# Side-chain swaps in a nanobody against a UPF0033 domain

The binder covers a patch of the target where a helix lies beside β-strands and their adjoining loops, a surface that mixes nonpolar side chains with serines and charged residues. The target is a UPF0033 domain-containing protein from Hyphomicrobiales, and the binder is a 125-residue nanobody. All structures and binding effects reported here are computed, and none is measured.

Target sequence: MPVDADPGKPGSEQPDSDQPDSDLPRLLDLKGLKCPLPALHTRRALERATPGQRFEVVCTDPMAVIDIPHLVRQLGDIVESSERRAVELVFRIRKA

Starting nanobody: QVQLVESGGGLVQAGGSLRLSCAASGRTSSILAMGWFRQAPGKEREFVAAILLFGDNTYYADSVKGRFTISRDNAKNTVYLQMNSLKPEDTAVYYCAAAKYPPGPGRDENEYDYWGQGTQVTVSS

Folding the sequences together gives this model.
């Protein structure tokens, strides 16, 4: 599945030599959003993602501690890690 | 990796109280839930209580509601189980458990990733 590469690159054609961006997580900054919005944004991102694509989901809503892992499992995708910070939750997830 | 050490078990008369402690060490920021399970001789290990380490959610087995209270002290990476109105049926080895991802209702032991060695609670009649 091709990943849309930088189309403005001269002399080096992205369509021919593309490597997926799956090694670099895409940031989903969901701080300040409350249930159900963190889960809805995460679902949309995962539904558009290609296999192997990684996301770093950052939330502040306490409900995200339940909602995000549940959503990811429900979709059949992968929670690779999580981290509690003083006021934030961080989930690192990958599209299966 | 996370290590869990329980303390506070012992012998107590029926109607008495005990407070169990579970100290977590290691990569504690990677766990989102902690809880207590217990196992009486000849029985399967059963859920007692759980707490999410972000927010205010707590969960209890029906058999302990109103008598046991789970709480946490984030500064000490420690979870407590205050056990009041103890009954001989509460006699068991109590295990602390921690999960990288919160269990659904908190009751499925297979969703917990780390376990302590257990502490004995004996309630005499």
């Amino acid at each position: 599945m091709p990943v849309d590469a930088d189309p403005g690159k001269p002399g080096s054609e992205q369509p021919d030599s593309d490597q997926p961006d799956s090694d670099l997580p895409r940031l989903l900054d969901l701080k300040g959003l409350k249930c159900p919005l963190p889960a809805l944004h995460t679902r949309r991102a995962l539904e558009r993602a290609t296999p192997g694509q990684r996301f770093e989901v950052v939330c502040t809503d306490p409900m995200a501690v339940i909602d995000i892992p549940h959503l990811v499992r429900q979709l059949g995708d992968i929670v690779e890690s999580s981290e509690r910070r003083a006021v934030e939750l961080v989930f690192r997830i990958r599209k299966a | 990796q996370v290590q869990l050490v329980e303390s506070g078990g012992g012998l107590v008369q029926a109607g008495g109280s005990l407070r169990l402690s579970c100290a977590a060490s290691g990569r504690t920021s990677s766990i989102l839930a902690m809880g207590w399970f217990r196992q009486a001789p000849g029985k399967e290990r059963e859920f007692v209580a759980a707490i999410l380490l972000f927010g205010d959610n707590t969960y209890y087995a029906d058999s302990v509601k109103g008598r046991f209270t789970i709480s946490r002290d984030n500064a000490k990476n420690t979870v407590y189980l205050q056990m009041n109105s103890l009954k001989p049926e509460d006699t068991a080895v109590y295990y602390c458990a921690a999960a990288k991802y919160p269990p659904g209702p908190g009751r499925d032991e297979n969703e917990y990733d780390y376990w302590g060695q257990g502490t004995q609670v004996t309630v005499s009649s």

Numbering is sequential along each chain, with no antibody scheme applied. Every swap is in the binder, and each mutant is made from the running best and compared with it.

## F54I

The binder with F54I is predicted to underperform the running best, here the starting design. In CDR2, Phe54 rests against the target's Thr60, Pro62, Val65, Val87, Glu88 and Leu89. With isoleucine, the model finds no reliable binding position. Both residues are hydrophobic, so the broad, flat ring probably matters. Phe54 stays.

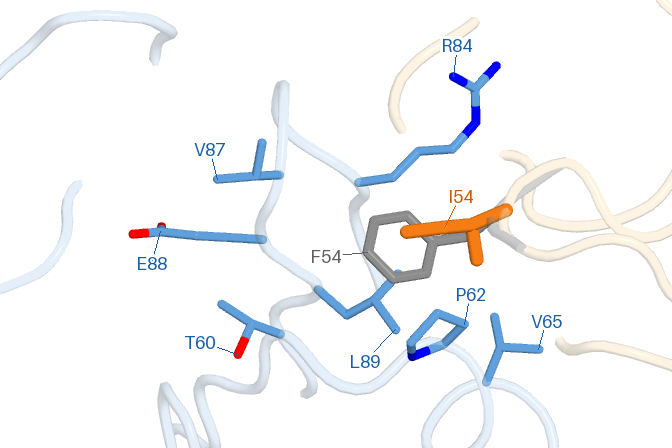
F54I near target Thr60, Pro62, Val65, Val87 and Leu89, with the old side chain gray, the new one orange and target residues blue. The close-ups each come from a single predicted structure, whose polar contacts are dashed; the description keeps to bonds found in a majority of the models.

## P103Y and N110S

For the mutant with P103Y and N110S, predicted affinity improves greatly. Neither original CDR3 residue holds a steady contact. Tyr103 now lies against the target's Pro69 and Arg73, while Ser110 remains unengaged. The binder's Arg72 also comes near the like-charged target Arg84.

Aromatic rings stack well on proline and arginine, which makes Tyr103 the likelier contributor, although the swaps are not tested separately. Both are carried forward.

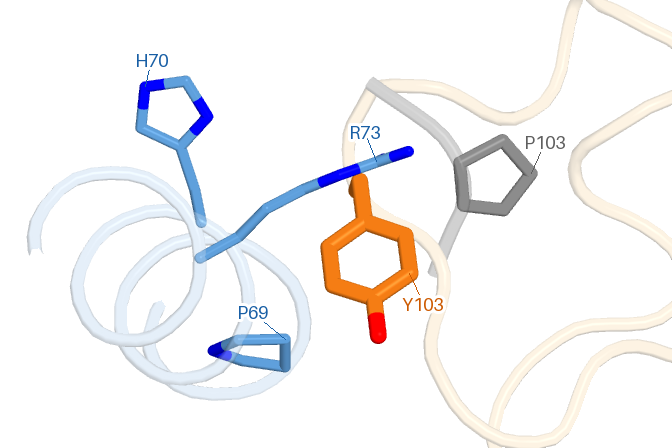
P103Y near target Pro69, His70 and Arg73, with the old binder laid onto the new pose.

## L53E and G55L

Combining L53E and G55L in CDR2 gives a binder predicted to be severely impaired. Beforehand, Leu53 leans on the target's Arg84 and Gly55 grazes its Pro62. The mutant cannot be placed with confidence, even though glutamate could in principle pair with arginine. Lost nonpolar packing or crowding at position 55 may be responsible, and neither swap is kept.

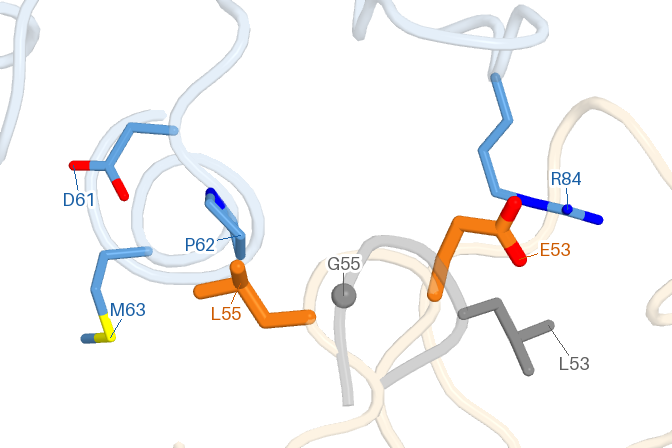
L53E and G55L laid onto the earlier pose, near target Asp61, Pro62, Met63 and Arg84.

## L53Y and Y103R

Relative to the running best, L53Y with Y103R makes the modelled interaction much weaker. The swaps replace Leu53, which touches target Arg84, and Tyr103, which covers target Pro69 and Arg73. No dependable complex emerges. Arg103 would bring a positive charge toward Arg73, and Tyr53 may be too bulky, but the two effects cannot be separated.

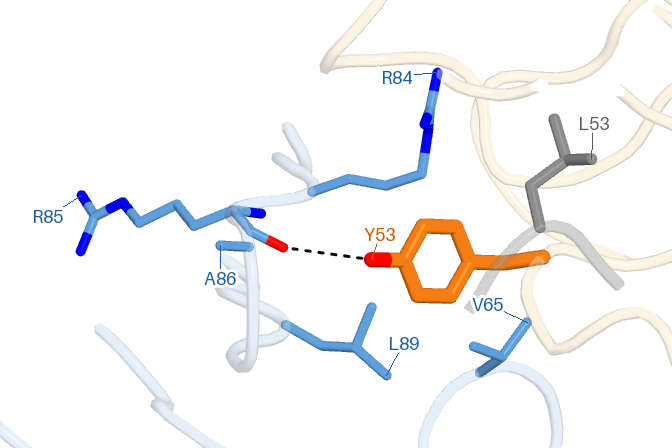
L53Y near target Val65, Arg84, Arg85 and Leu89.

## L53V and F54S

With L53V and F54S, expected affinity sinks far below the running best, and the binding position becomes uncertain. Valine shortens the side chain that meets target Arg84, while serine removes the ring lying across target Pro62, Val65 and Leu89. Together they plausibly leave CDR2 too little nonpolar surface to hold this patch.

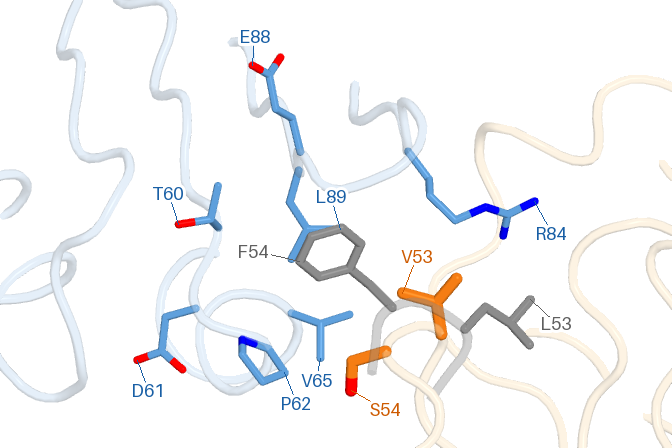
L53V and F54S near target Pro62, Val65, Arg84 and Leu89.

## Y101S and P102G

The binder with Y101S and P102G is predicted to fall well short of the running best. In that design's CDR3, Tyr101 contacts target Pro69, Val79, Ser81 and Ser82, and Pro102 sits on target Val65. The mutant has no well-defined placement. Both replacements are smaller, and glycine frees a backbone that proline restrains, so the loop may lose both packing and shape.

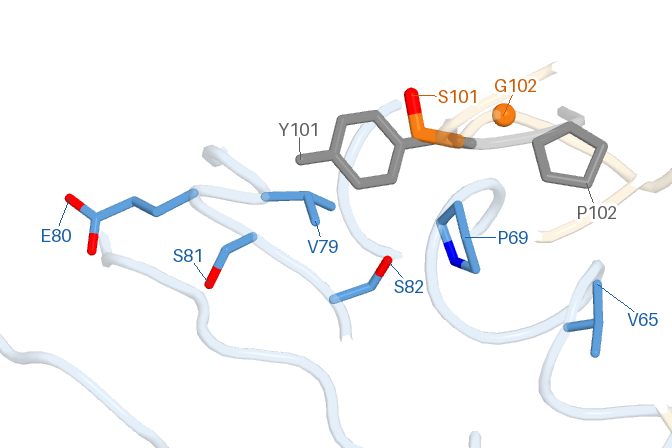
Y101S and P102G laid onto the earlier pose, near target Val65, Pro69, Val79 and Ser81.

## T28R and L52Y

For the mutant with T28R and L52Y, computed affinity declines sharply. In the running best, CDR1's Thr28 makes a backbone hydrogen bond with target Arg84, and CDR2's Leu52 nestles against Val65 and Ile66 on the target helix. The model cannot settle the mutant on the target. Repulsion between the arginines and an oversized ring at position 52 are both possible causes.

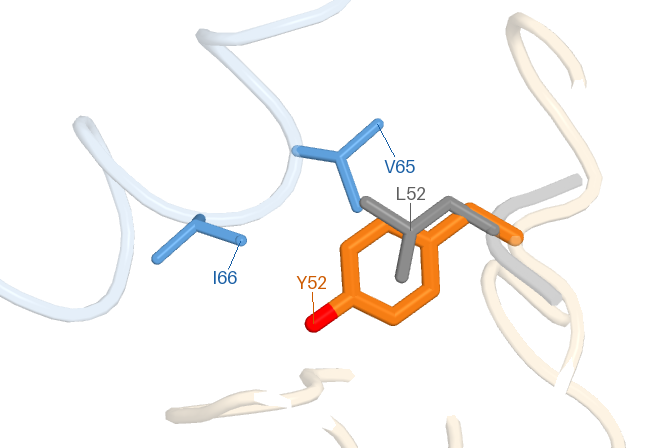
L52Y beside target Val65 and Ile66.

## Y101D and Y103F

Pairing Y101D with Y103F yields an impaired binder in the prediction. Asp101 keeps the contact with target Pro69 but gives up Val79, Ser81 and Ser82. Phe103 still meets target Arg73 and trades Pro69 for His70, while the binder's Leu32 loses target Leu89. A carboxylate seems poorly suited to the nonpolar surface at position 101, though the altered ring at 103 may share the cost. Both tyrosines stay.

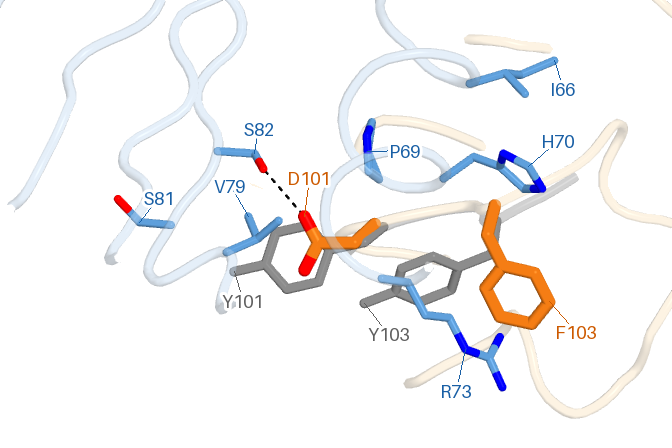
Y101D and Y103F near target Pro69, His70, Arg73 and Val79.

## Y101I

Relative to the running best, Y101I makes the predicted interaction much stronger. Ile101 retains the tyrosine's contacts with target Pro69 and Val79 and drops those with Ser81 and Ser82, so the gain comes with fewer partners. A compact, nonpolar side chain probably fits the proline and valine better than a long phenol. That reading also agrees with the serine and aspartate mutants, which offer little hydrophobic surface. Ile101 joins the running best.

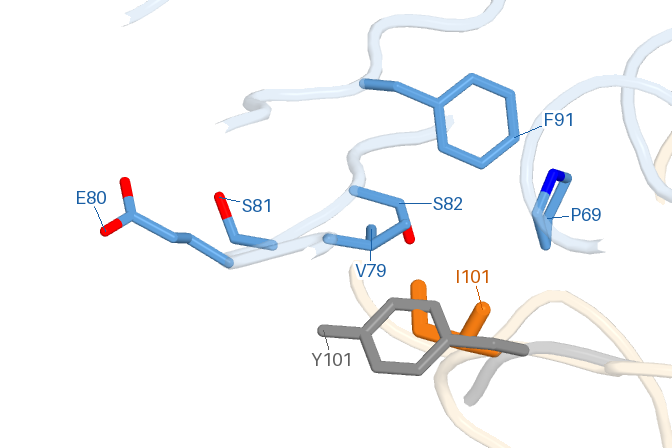
Y101I near target Pro69, Val79, Ser81 and Ser82.

## S29G and Y103I

With S29G and Y103I, expected affinity drops far below the running best. Gly29 preserves the backbone-to-backbone hydrogen bond that Ser29 makes with target Arg84. Ile103 touches target Arg73 but no longer reaches Pro69. The contacts suggest that a ring is needed to span both residues, although added flexibility in CDR1 could also contribute.

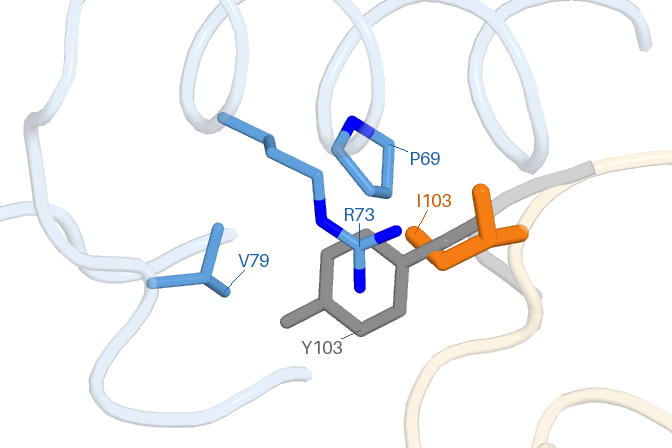
Y103I near target Pro69, Arg73 and Val79.

## T28V and L32I

The binder with T28V and L32I, both in CDR1, is predicted to underperform the running best. Val28 keeps the backbone hydrogen bond with target Arg84. Like Leu32, Ile32 contacts target Val65, Ser82 and Arg84, but it misses Leu89 and Phe91. Isoleucine branches closer to the backbone and may not reach as deeply. A new backbone hydrogen bond between the binder's Lys100 and target Ser82 does not appear to compensate.

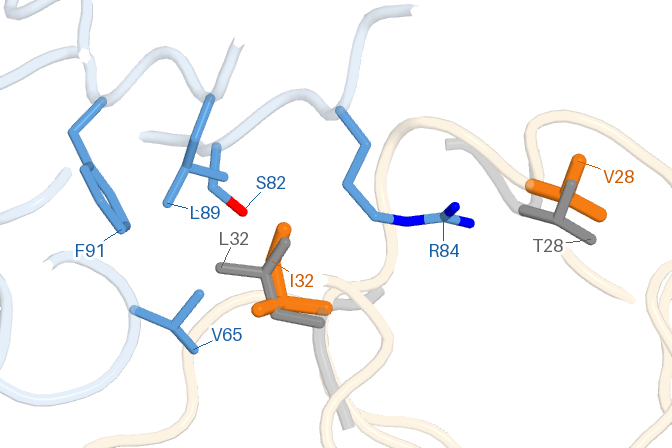
T28V and L32I with target Val65, Ser82, Arg84, Leu89 and Phe91.

## F54L and E111W

For the mutant with F54L and E111W, modelled affinity declines steeply. Leu54 holds target Pro62, Val65, Val87 and Leu89 but loses Thr60 and Glu88. In CDR3, Glu111 forms a salt bridge with target Arg73, which Trp111 only brushes. The binder's Lys100 again gains a backbone hydrogen bond with target Ser82. Reduced packing and the lost charge pair may both count.

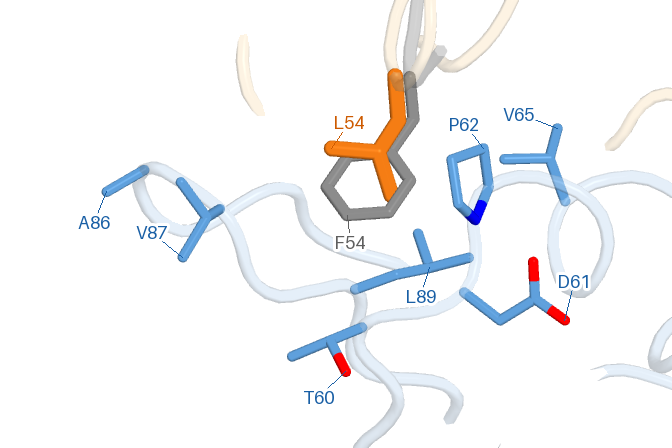
F54L near target Thr60, Pro62, Val65, Val87 and Leu89.

## L52G

L52G is predicted to impair the binder severely. It removes the side chain that lies against target Val65 and Ile66, and no trustworthy binding position remains. As a lone swap, it shows that the model depends on Leu52, probably for hydrophobic cover of the helix and perhaps also for the shape of CDR2.

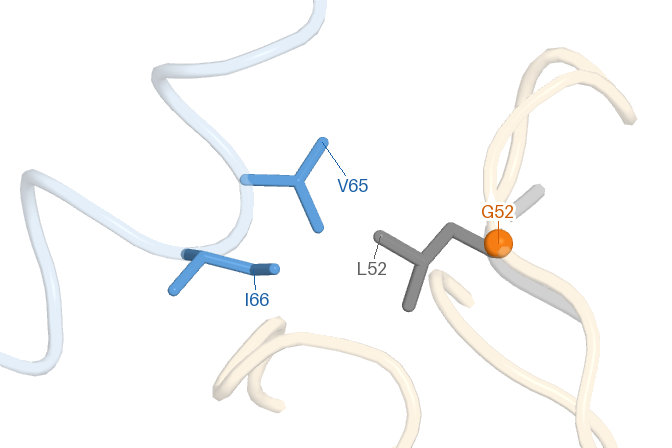
L52G laid onto the earlier pose, beside target Val65 and Ile66.

## I31D and F54N

Relative to the running best, I31D with F54N makes the computed interaction much weaker. CDR1's Ile31 has a backbone hydrogen bond with target Arg84, and Phe54 covers the patch around target Pro62 and Leu89. With both replaced by polar residues, the complex is poorly defined. Asparagine is unlikely to reproduce the ring's packing, and the separate effect of Asp31 is unknown.

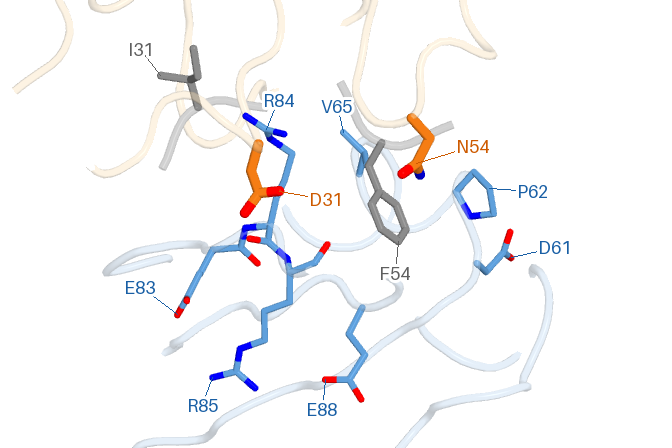
I31D and F54N laid onto the earlier pose, near target Pro62, Val65, Arg84 and Glu88.

## L32Y and Y103K

With L32Y and Y103K, expected affinity sinks far below the running best, and the mutant cannot be positioned reliably. Leu32 is surrounded by target Val65, Ser82, Arg84, Leu89 and Phe91, where tyrosine may not fit. Lys103 replaces the ring on target Pro69 and Arg73 with a charge that could repel the arginine.

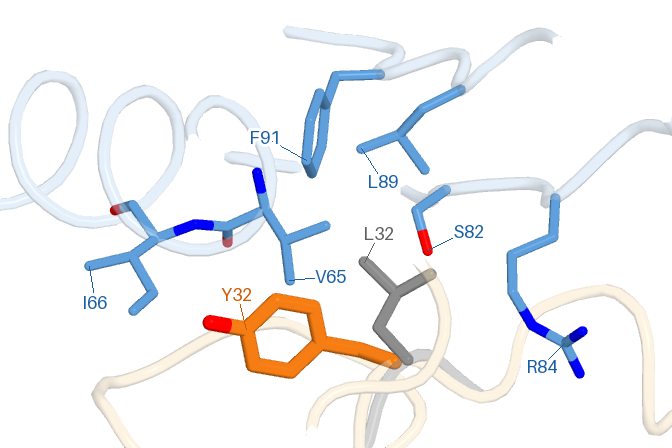
L32Y laid onto the earlier pose, near target Val65, Arg84, Leu89 and Phe91.

## G55P

The binder with G55P is predicted to trail the running best by a wide margin. Pro55 presses against target Pro62, which glycine only skims, but the neighboring Phe54 loses target Val65. Proline may distort the CDR2 turn and shift the ring, at a cost greater than the new contact is worth. Gly55 stays.

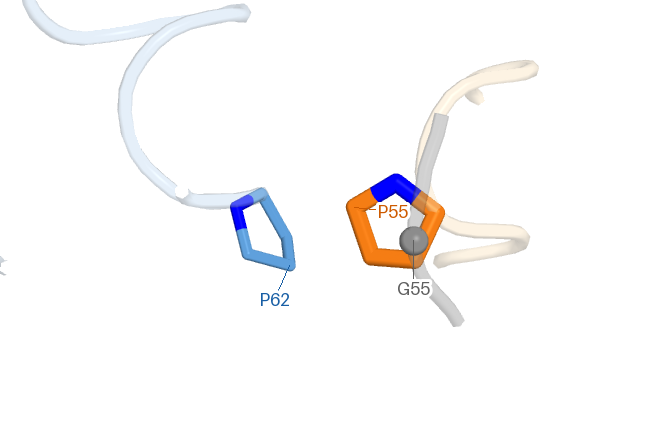
G55P beside target Pro62.

## A33L and E109P

For the mutant with A33L in CDR1 and E109P in CDR3, predicted affinity improves. Neither position contacts the target steadily before or after the swaps, so direct contacts do not explain the result. The binder's Arg72 is no longer close to target Arg84, which may relieve repulsion, and the swaps might also steady the loops. Both are carried forward.

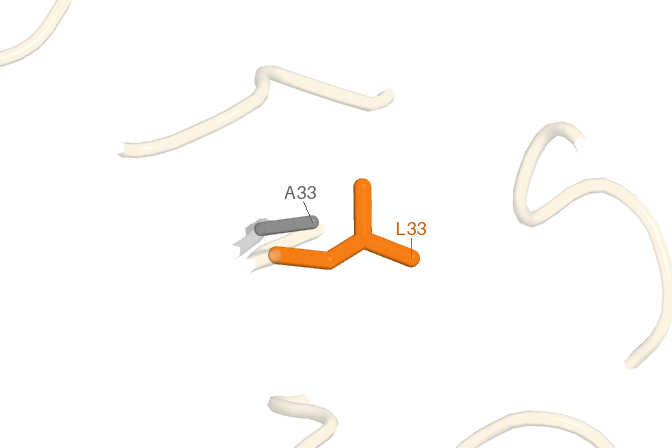
A33L, with no target residue close enough to be drawn.

## The final design

The best design overall carries A33L, Y101I, P103Y, E109P and N110S. It is predicted to bind far better than the starting nanobody, and its interface is modelled with confidence.

Final nanobody: QVQLVESGGGLVQAGGSLRLSCAASGRTSSILLMGWFRQAPGKEREFVAAILLFGDNTYYADSVKGRFTISRDNAKNTVYLQMNSLKPEDTAVYYCAAAKIPYGPGRDPSEYDYWGQGTQVTVSS

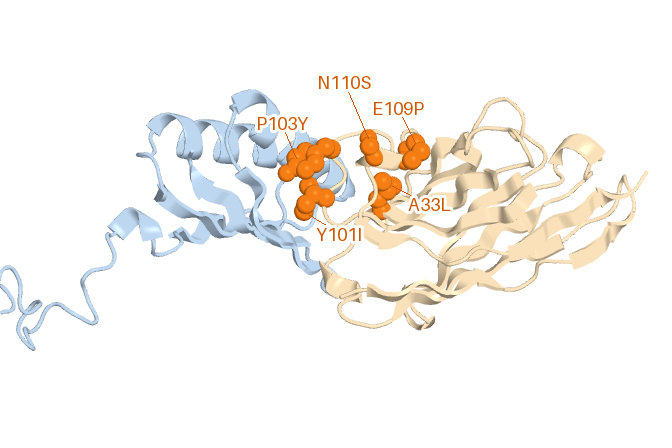
The final complex, with the target pale blue, the binder pale orange and side chains that differ from the start as orange spheres.

## What the predictions favor

The predictions favor close nonpolar packing around the target's Val65, which the binder's Leu32, Leu52, Phe54 and Pro102 all touch. Position 54 prefers phenylalanine, spread from target Thr60 and Pro62 to Leu89, with glycine beside it at 55. Leucine suits position 32, reaching target Leu89 and Phe91, and position 52, covering target Ile66. Target Arg84 is held by the binder's Leu53 and by backbone hydrogen bonds at positions 28, 29 and 31.

In CDR3, the predictions favor a compact hydrophobe, isoleucine, at 101 against target Pro69 and Val79, and tyrosine at 103 across Pro69 and Arg73. Glu111 may be worth keeping as a partner for that arginine.

The clearest things to avoid, each tested alone, are isoleucine at 54, glycine at 52 and proline at 55. Paired swaps also argue, less directly, against polar residues at 54 or 101, bulky rings at 32, 52 or 53, and positive charges facing the target's Arg73 or Arg84.